# Minibinder designs against a STAS/SEC14 domain-containing protein

The target is a STAS/SEC14 domain-containing protein from Candidatus Lokiarchaeota.

Target sequence: MKRGNQYYSVEADQEKNRVHFVMQGTIPDVETISNFEPDWHTTVGELKSGFTILGDLSKCAPLPEDVEALNQQVQGWLMQQGCSKVAQLVGDLNVMSQVNSFAERSGMKNVLRAFNIRRTAEMWLDMK

Starting binder sequence: SVVEKFREKADKFENTIEKFINMVPEALQDPKKKKVLIKKLRQLEKEVEKAKKEALKEVKDEEAREELKKTFEKLLRYVRELIDILENN

Co-folded model of the target and the binder:
Amino acid sequence: MKRGNQYYSVEADQEKNRVHFVMQGTIPDVETISNFEPDWHTTVGELKSGFTILGDLSKCAPLPEDVEALNQQVQGWLMQQGCSKVAQLVGDLNVMSQVNSFAERSGMKNVLRAFNIRRTAEMWLDMK
Amino acid sequence: SVVEKFREKADKFENTIEKFINMVPEALQDPKKKKVLIKKLRQLEKEVEKAKKEALKEVKDEEAREELKKTFEKLLRYVRELIDILENN
Repeated sequence: MKRGNQYYSVEADQEKNRVHFVMQGTIPDVETISNFEPDWHTTVGELKSGFTILGDLSKCAPLPEDVEALNQQVQGWLMQQGCSKVAQLVGDLNVMSQVNSFAERSGMKNVLRAFNIRRTAEMWLDMK
Repeated sequence: SVVEKFREKADKFENTIEKFINMVPEALQDPKKKKVLIKKLRQLEKEVEKAKKEALKEVKDEEAREELKKTFEKLLRYVRELIDILENN
């Protein structure tokens, strides 16, 4: 079941044990996405530990500080729930380089990678 | 054992494929890196094909042979798809 609004969506793919996540547009504040946390909680509840995330942020404008803080809080919770890999689709090559450089420097390259092609992201998530 | 030999080969191939997947984003933006990566992928394709043929010939246990066949066929699909992505983007 797909949950969200015009700015985000989360959907469990039980067959792949994967969340399909989209963030898009210009999100002005946390009130605009007030269901963000409960939507994530419900969606992950449909999956098993070791689930992967395919996050499409390629059409998302930079987030305000409060929205970014909320997203980071949820990301921390997702790791606690047993998330094994996160692939991020981005539209900006600089953002892609920044995410991948951060993942390498922080020892997270096996958990977090940015891509600009959906198929390569999916293949990476399928690797064990 | 013969089966263990081929399982270890498959694991090494999978690790190499993952490394190449991680190189794709940069390769798509650098024609020299793209050409090098395609060449490496085509060499890997030949190596996986050879390992598949050897496993099917040398592994006598039917269950293990079928396991290895499916494993190598999956790896070949990934290698070929990566080549297709690089050649068409």

All structures here are predicted, and each effect comes from comparing computed interfaces, not from measurement.

## 1. Y78F

Y78F is predicted to weaken binding. Tyr78, on the binder's third helix, lies against the target's Met123 and Met127. Phenylalanine keeps both contacts and adds target Asp126, but elsewhere the binder loses the salt bridge from Glu18 to target Lys85, along with contacts from Val24 to target Thr120 and Asn89 to target Ile117. The cost may lie in these distant losses. The starting design remains the incumbent.

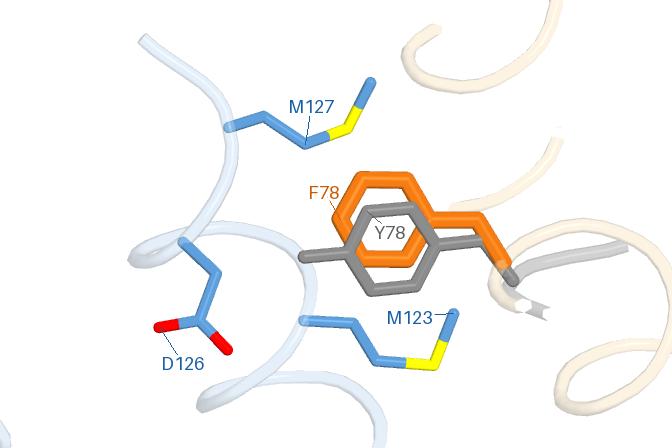
Y78F beside target Met123, Asp126 and Met127, with the old side chain gray, the new one orange and target residues blue. Throughout, dashed lines are the polar contacts of just the one model drawn; the text follows the consensus of the predictions, so the two can differ.

## 2. Q29N

With Q29N, predicted affinity is lower. Gln29, on the binder's first helix, rests on target Leu93. Asparagine, one methylene shorter, finds no lasting partner, and the binder docks differently. Reach may matter here, though the altered pose makes a local explanation uncertain.

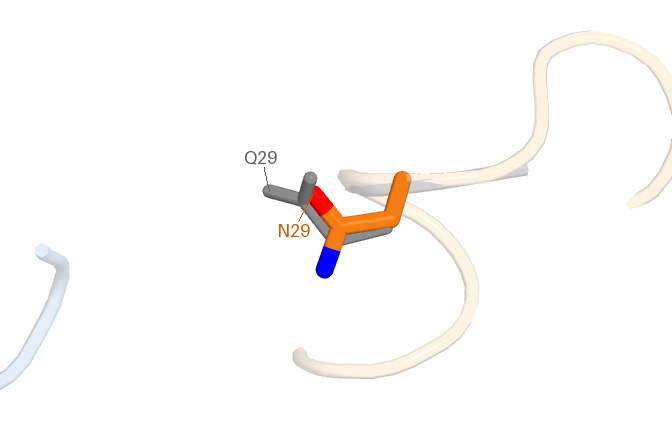
Q29N, with the old binder overlaid on the new pose and no target residue near enough to draw.

## 3. Y78L

The Y78L design ranks lower than the incumbent. The model cannot place it reliably, so there are no new contacts to compare. Leucine is hydrophobic but lacks a flat ring, and it may cover the target's Met123 and Met127 less well. Methionine often pairs favorably with aromatic faces.

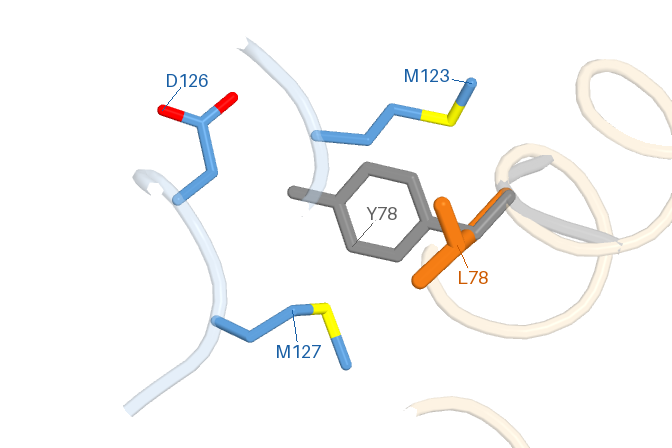
Y78L overlaid on the earlier design's pose, near target Met123, Asp126 and Met127.

## 4. Q29I

Q29I is predicted to be beneficial. Where glutamine touches target Leu93, isoleucine meets target Met96, plausibly a better match because both side chains are nonpolar. The binder's Asn22 also moves its hydrogen bond from target Arg113 to Trp124. This design becomes the incumbent.

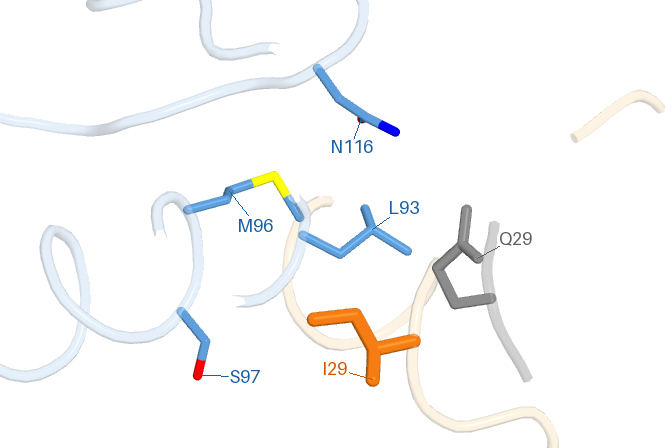
Q29I with target Leu93, Met96, Ser97 and Asn116.

## 5. I21F

I21F is predicted to bind far worse. Ile21, on the first helix, sits against the target's Met123, Trp124 and Met127. Phenylalanine keeps these and extends to target Arg113 and Phe115, and the binder gains other contacts, including a salt bridge from Asp84 to target Arg119. However, binder Glu14 and Ile17 both leave target Met127, and Glu18 loses its bridge to target Lys85. The ring may be too bulky, levering the earlier turns of the helix away.

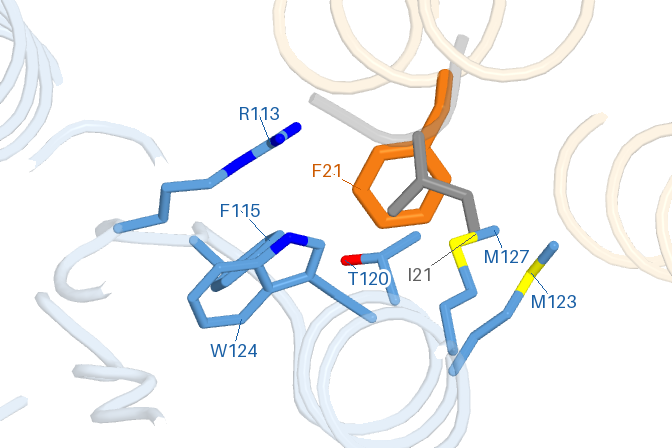
I21F among target Arg113, Phe115, Thr120, Met123, Trp124 and Met127.

## 6. E81W

Predicted binding weakens with E81W. On the third helix, Glu81 forms a salt bridge with target Arg119 and leans on target Met123. Tryptophan retains only the methionine contact, and its larger nonpolar surface apparently cannot make up for the missing charge pair.

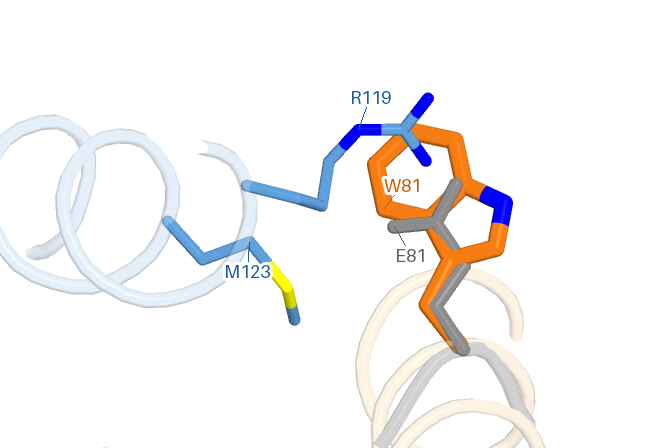
E81W next to target Arg119 and Met123.

## 7. I29W

I29W is predicted to be deleterious. The indole gives up isoleucine's contact with target Met96 and lies against target Leu93 and Asn116 instead. Binder Asn22 switches its hydrogen bond back to target Arg113, and Asp84 pairs with target Arg119, yet these changes do not compensate. A compact hydrophobic residue seems to suit this spot better, and Ile29 stays.

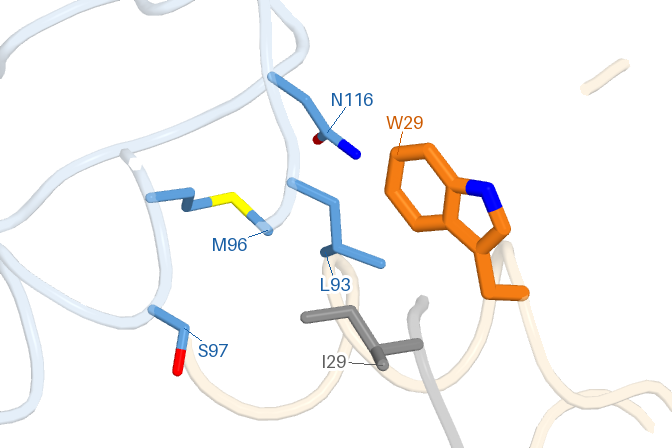
I29W with target Leu93, Met96, Ser97 and Asn116.

## 8. E81K

The charge reversal E81K ranks lower. Lysine touches the target's Arg119 and Met123, but glutamate's salt bridge is gone and a positive charge now sits beside the arginine. Together with the tryptophan result, this suggests that the acid is what matters at position 81.

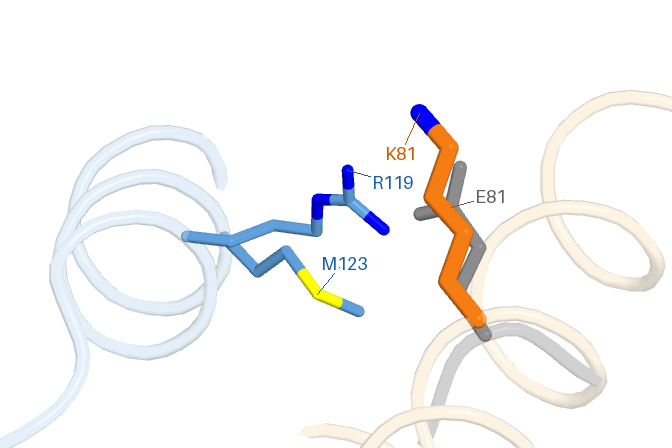
E81K beside target Arg119 and Met123.

## 9. E26D

E26D is predicted to be neutral. Neither acid at this first-helix position holds a persistent contact with the target, which fits the outcome. Binder Ile85 loses touch with target Arg119 at no evident cost. The incumbent keeps Glu26.

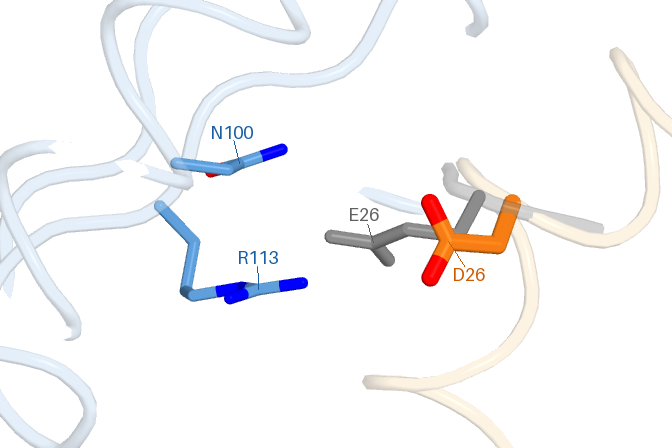
E26D with target Asn100 and Arg113.

## 10. I21L

I21L is predicted to strengthen binding. Leucine keeps isoleucine's contacts with target Met123 and Trp124 and exchanges Met127 for Phe115. Binder Asn22 now hydrogen bonds to target Arg113 instead of Trp124, and Asp84 bridges to target Arg119, while Glu18 parts from target Lys85 and Asn89 from target Ile117. Leucine has the same volume but branches farther from the backbone, which may improve the fit and generally favors a helix. It joins Ile29 in the incumbent.

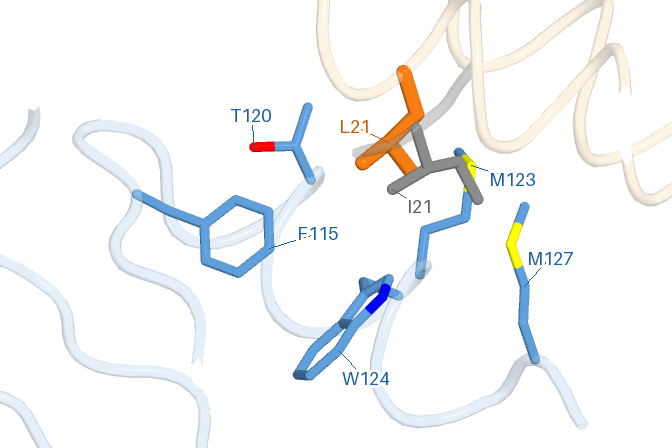
I21L among target Phe115, Thr120, Met123, Trp124 and Met127.

## 11. E18D

Predicted affinity is higher with E18D. In the incumbent, Glu18 on the first helix hydrogen bonds to target Trp124 and rests against that residue and Met127, with no salt bridge. Aspartate instead forms one with target Arg113. The shorter side chain appears to put the carboxylate where it has a charged partner, and the swap is carried forward.

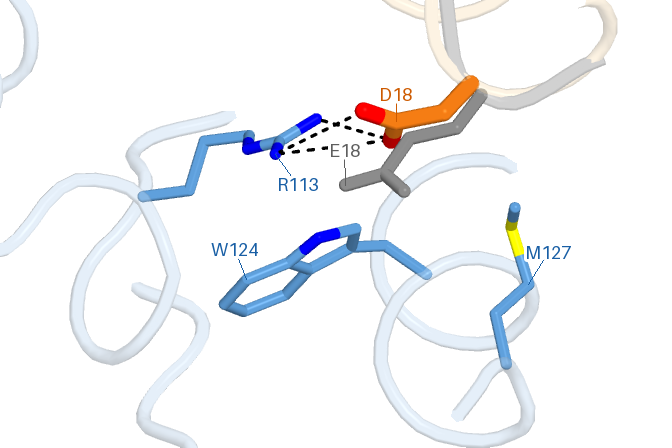
E18D with target Arg113, Trp124 and Met127.

## 12. L21Y

L21Y ranks far lower. The incumbent's Leu21 now nestles against target Thr120 and Trp124, whereas the tyrosine design yields no dependable docking. Its contacts are therefore unknown, but the outcome echoes phenylalanine and suggests too little room for an aromatic ring.

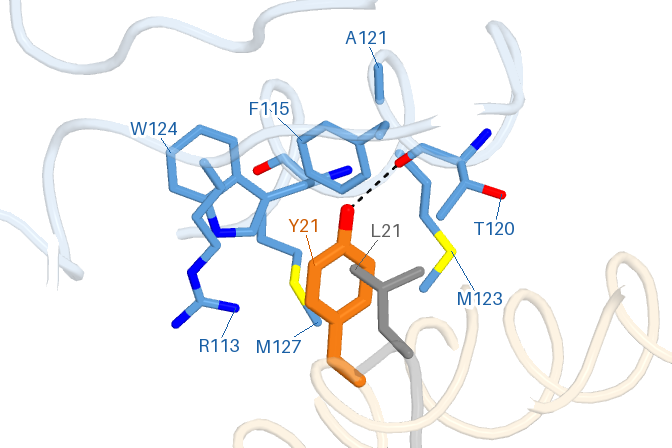
L21Y with target Arg113, Phe115, Thr120, Ala121, Met123, Trp124 and Met127.

## 13. E14D

The E14D design is predicted to bind worse. From the first helix, Glu14 lies along the target's last residues, Met127 and Lys128, and hydrogen bonds to the Lys128 backbone. Aspartate only grazes Met127. Since the charge is unchanged, the likely problem is reach: the shortening that helps at position 18 costs a hydrogen bond here.

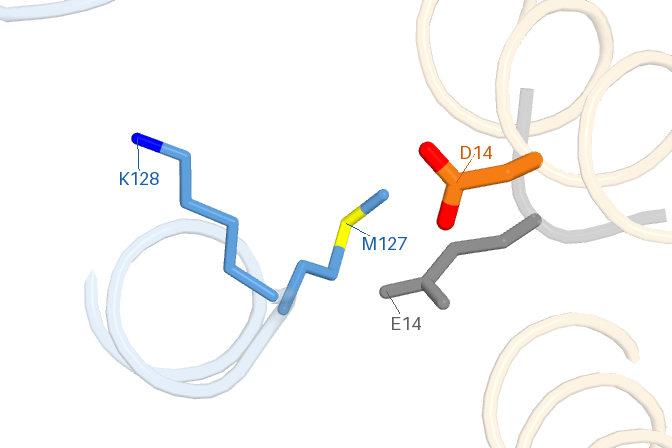
E14D beside target Met127 and Lys128.

## 14. Y78F

On the current incumbent, Y78F is predicted to be beneficial. Tyr78 here contacts target Met123, Asp126 and Met127 and hydrogen bonds to the Asp126 backbone. Phenylalanine keeps the ring contacts, and binder Lys74 takes over hydrogen bonding to that backbone, which may make the hydroxyl dispensable. The same swap ranks lower in design 1, so its effect appears to depend on the changes since made at positions 18, 21 and 29, though none can be singled out. Phe78 enters the incumbent.

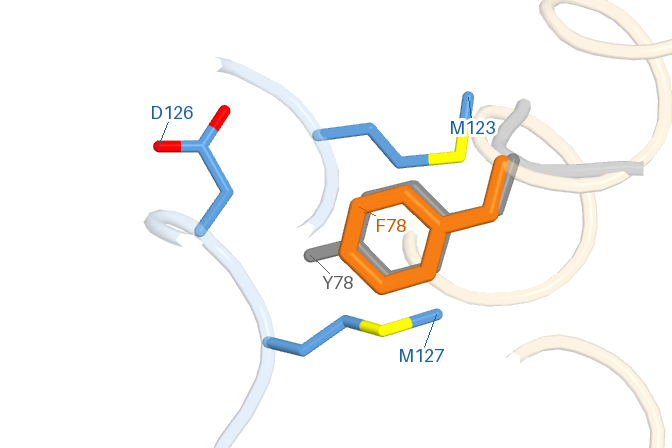
Y78F against target Met123, Asp126 and Met127.

## 15. E81K

E81K is predicted to be strongly deleterious in this background. The salt bridge to target Arg119 again disappears, leaving lysine with only target Met123. Binder Ile85 picks up target Thr120, but Glu14 and Asp18 lose target Met127, and Lys74 loses its hydrogen bond to target Asp126. Reversing the charge seems to unsettle both contacting helices, which may explain the larger penalty than in design 8.

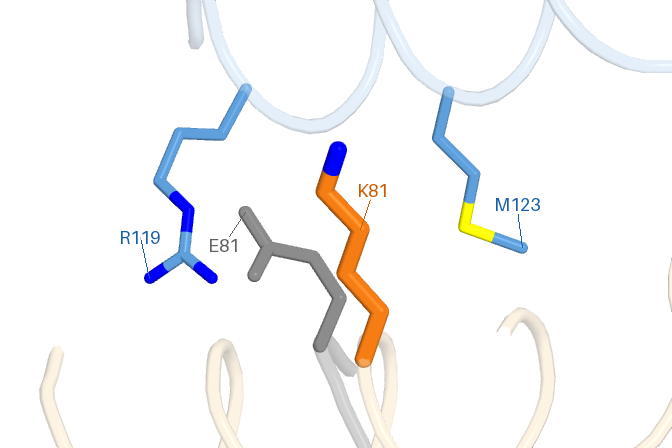
E81K with target Arg119 and Met123.

## 16. E14V

With E14V, predicted affinity is far lower. Valine cannot reproduce glutamate's hydrogen bond to the backbone of target Lys128 and merely brushes Met127. The binder also loses the salt bridge from Asp11 to target Lys128, and contacts from Asp18 to target Met127 and Val24 to target Thr120. Read alongside aspartate, this suggests that position 14 needs both length and a polar tip.

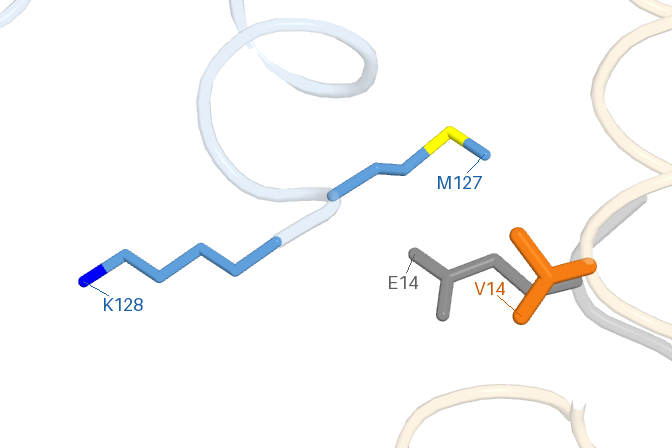
E14V near target Met127 and Lys128.

## 17. L21Q

L21Q is predicted to weaken binding greatly. Leucine's fit against target Thr120 and Trp124 gives way to a complex that the model cannot settle. Glutamine is close to leucine in size, so the probable cause is a polar amide in a largely nonpolar site.

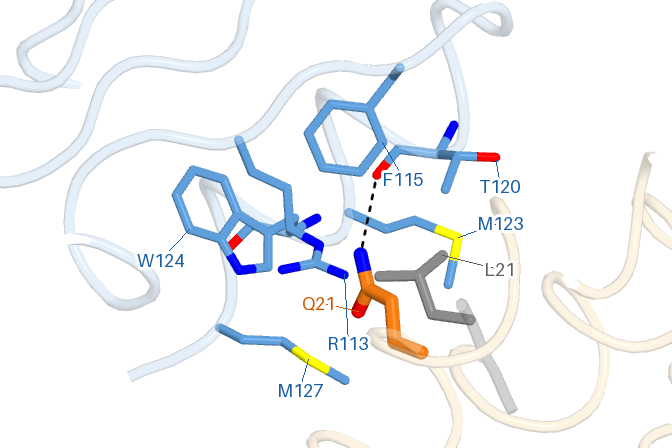
L21Q with target Arg113, Phe115, Thr120, Met123, Trp124 and Met127.

## 18. I85E

The I85E design ranks far lower. Ile85, late in the third helix, lies against target Arg119. An acid might seem a natural partner for arginine, but no trustworthy arrangement emerges with glutamate. Binder Glu81 and Asp84 already pair with that arginine, so another acid may crowd like charges while removing useful nonpolar contact.

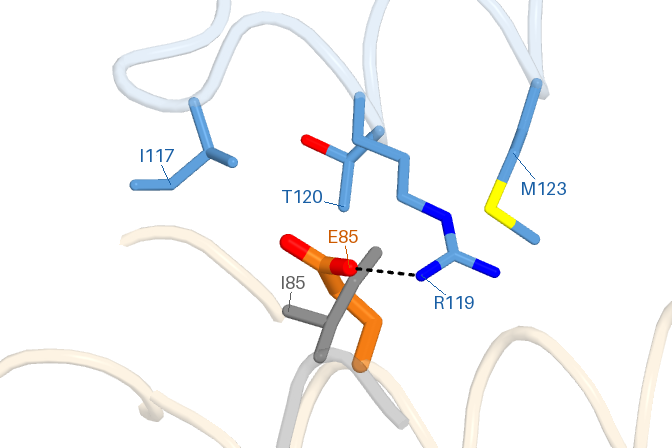
I85E with target Ile117, Arg119, Thr120 and Met123.

## What the target wants from a binder

The best design overall is design 14, which carries E18D+I21L+Q29I+Y78F. It is predicted to bind far better than the starting design, and its interface is modelled with confidence.

Final binder sequence: SVVEKFREKADKFENTIDKFLNMVPEALIDPKKKKVLIKKLRQLEKEVEKAKKEALKEVKDEEAREELKKTFEKLLRFVRELIDILENN

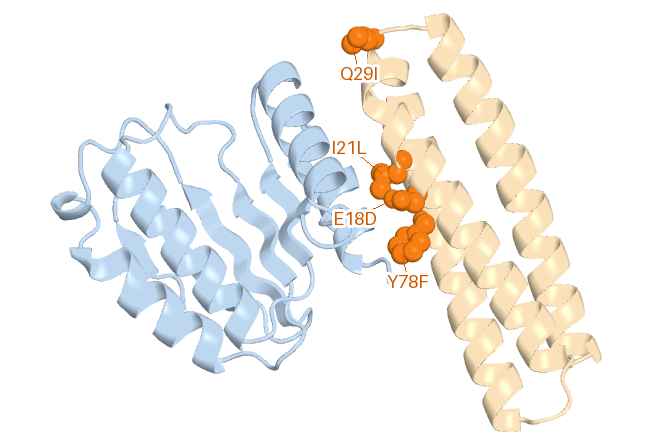
The final complex, with the target pale blue, the binder pale orange and side chains that differ from the start as orange spheres.

The predictions favor nonpolar coverage of the target's Thr120, Met123, Trp124 and Met127. Binder position 21 is especially sensitive: leucine does best, while phenylalanine, tyrosine and glutamine carry large penalties. Position 78 prefers a ring to leucine, with the choice between phenylalanine and tyrosine depending on context. Position 85 favors isoleucine over an acid. So far as the swaps show, position 29 suits isoleucine better than an amide or tryptophan, although it has no steady contact in the final model. Binder Ile17, Val24, Pro25, Leu28 and Leu82 add nonpolar contacts but are untested.

Around this core, the predictions favor acids of the appropriate length facing the target's basic residues: binder Asp18 at target Arg113, Glu81 at target Arg119, and Glu14 at the backbone of target Lys128. Binder Asp11, Asn22, Lys74 and Asp84 supply further polar links, also untested. The changes to avoid are bulk or polarity at position 21, a shorter side chain at 14, loss of the acid at 81 and an added acid at 85.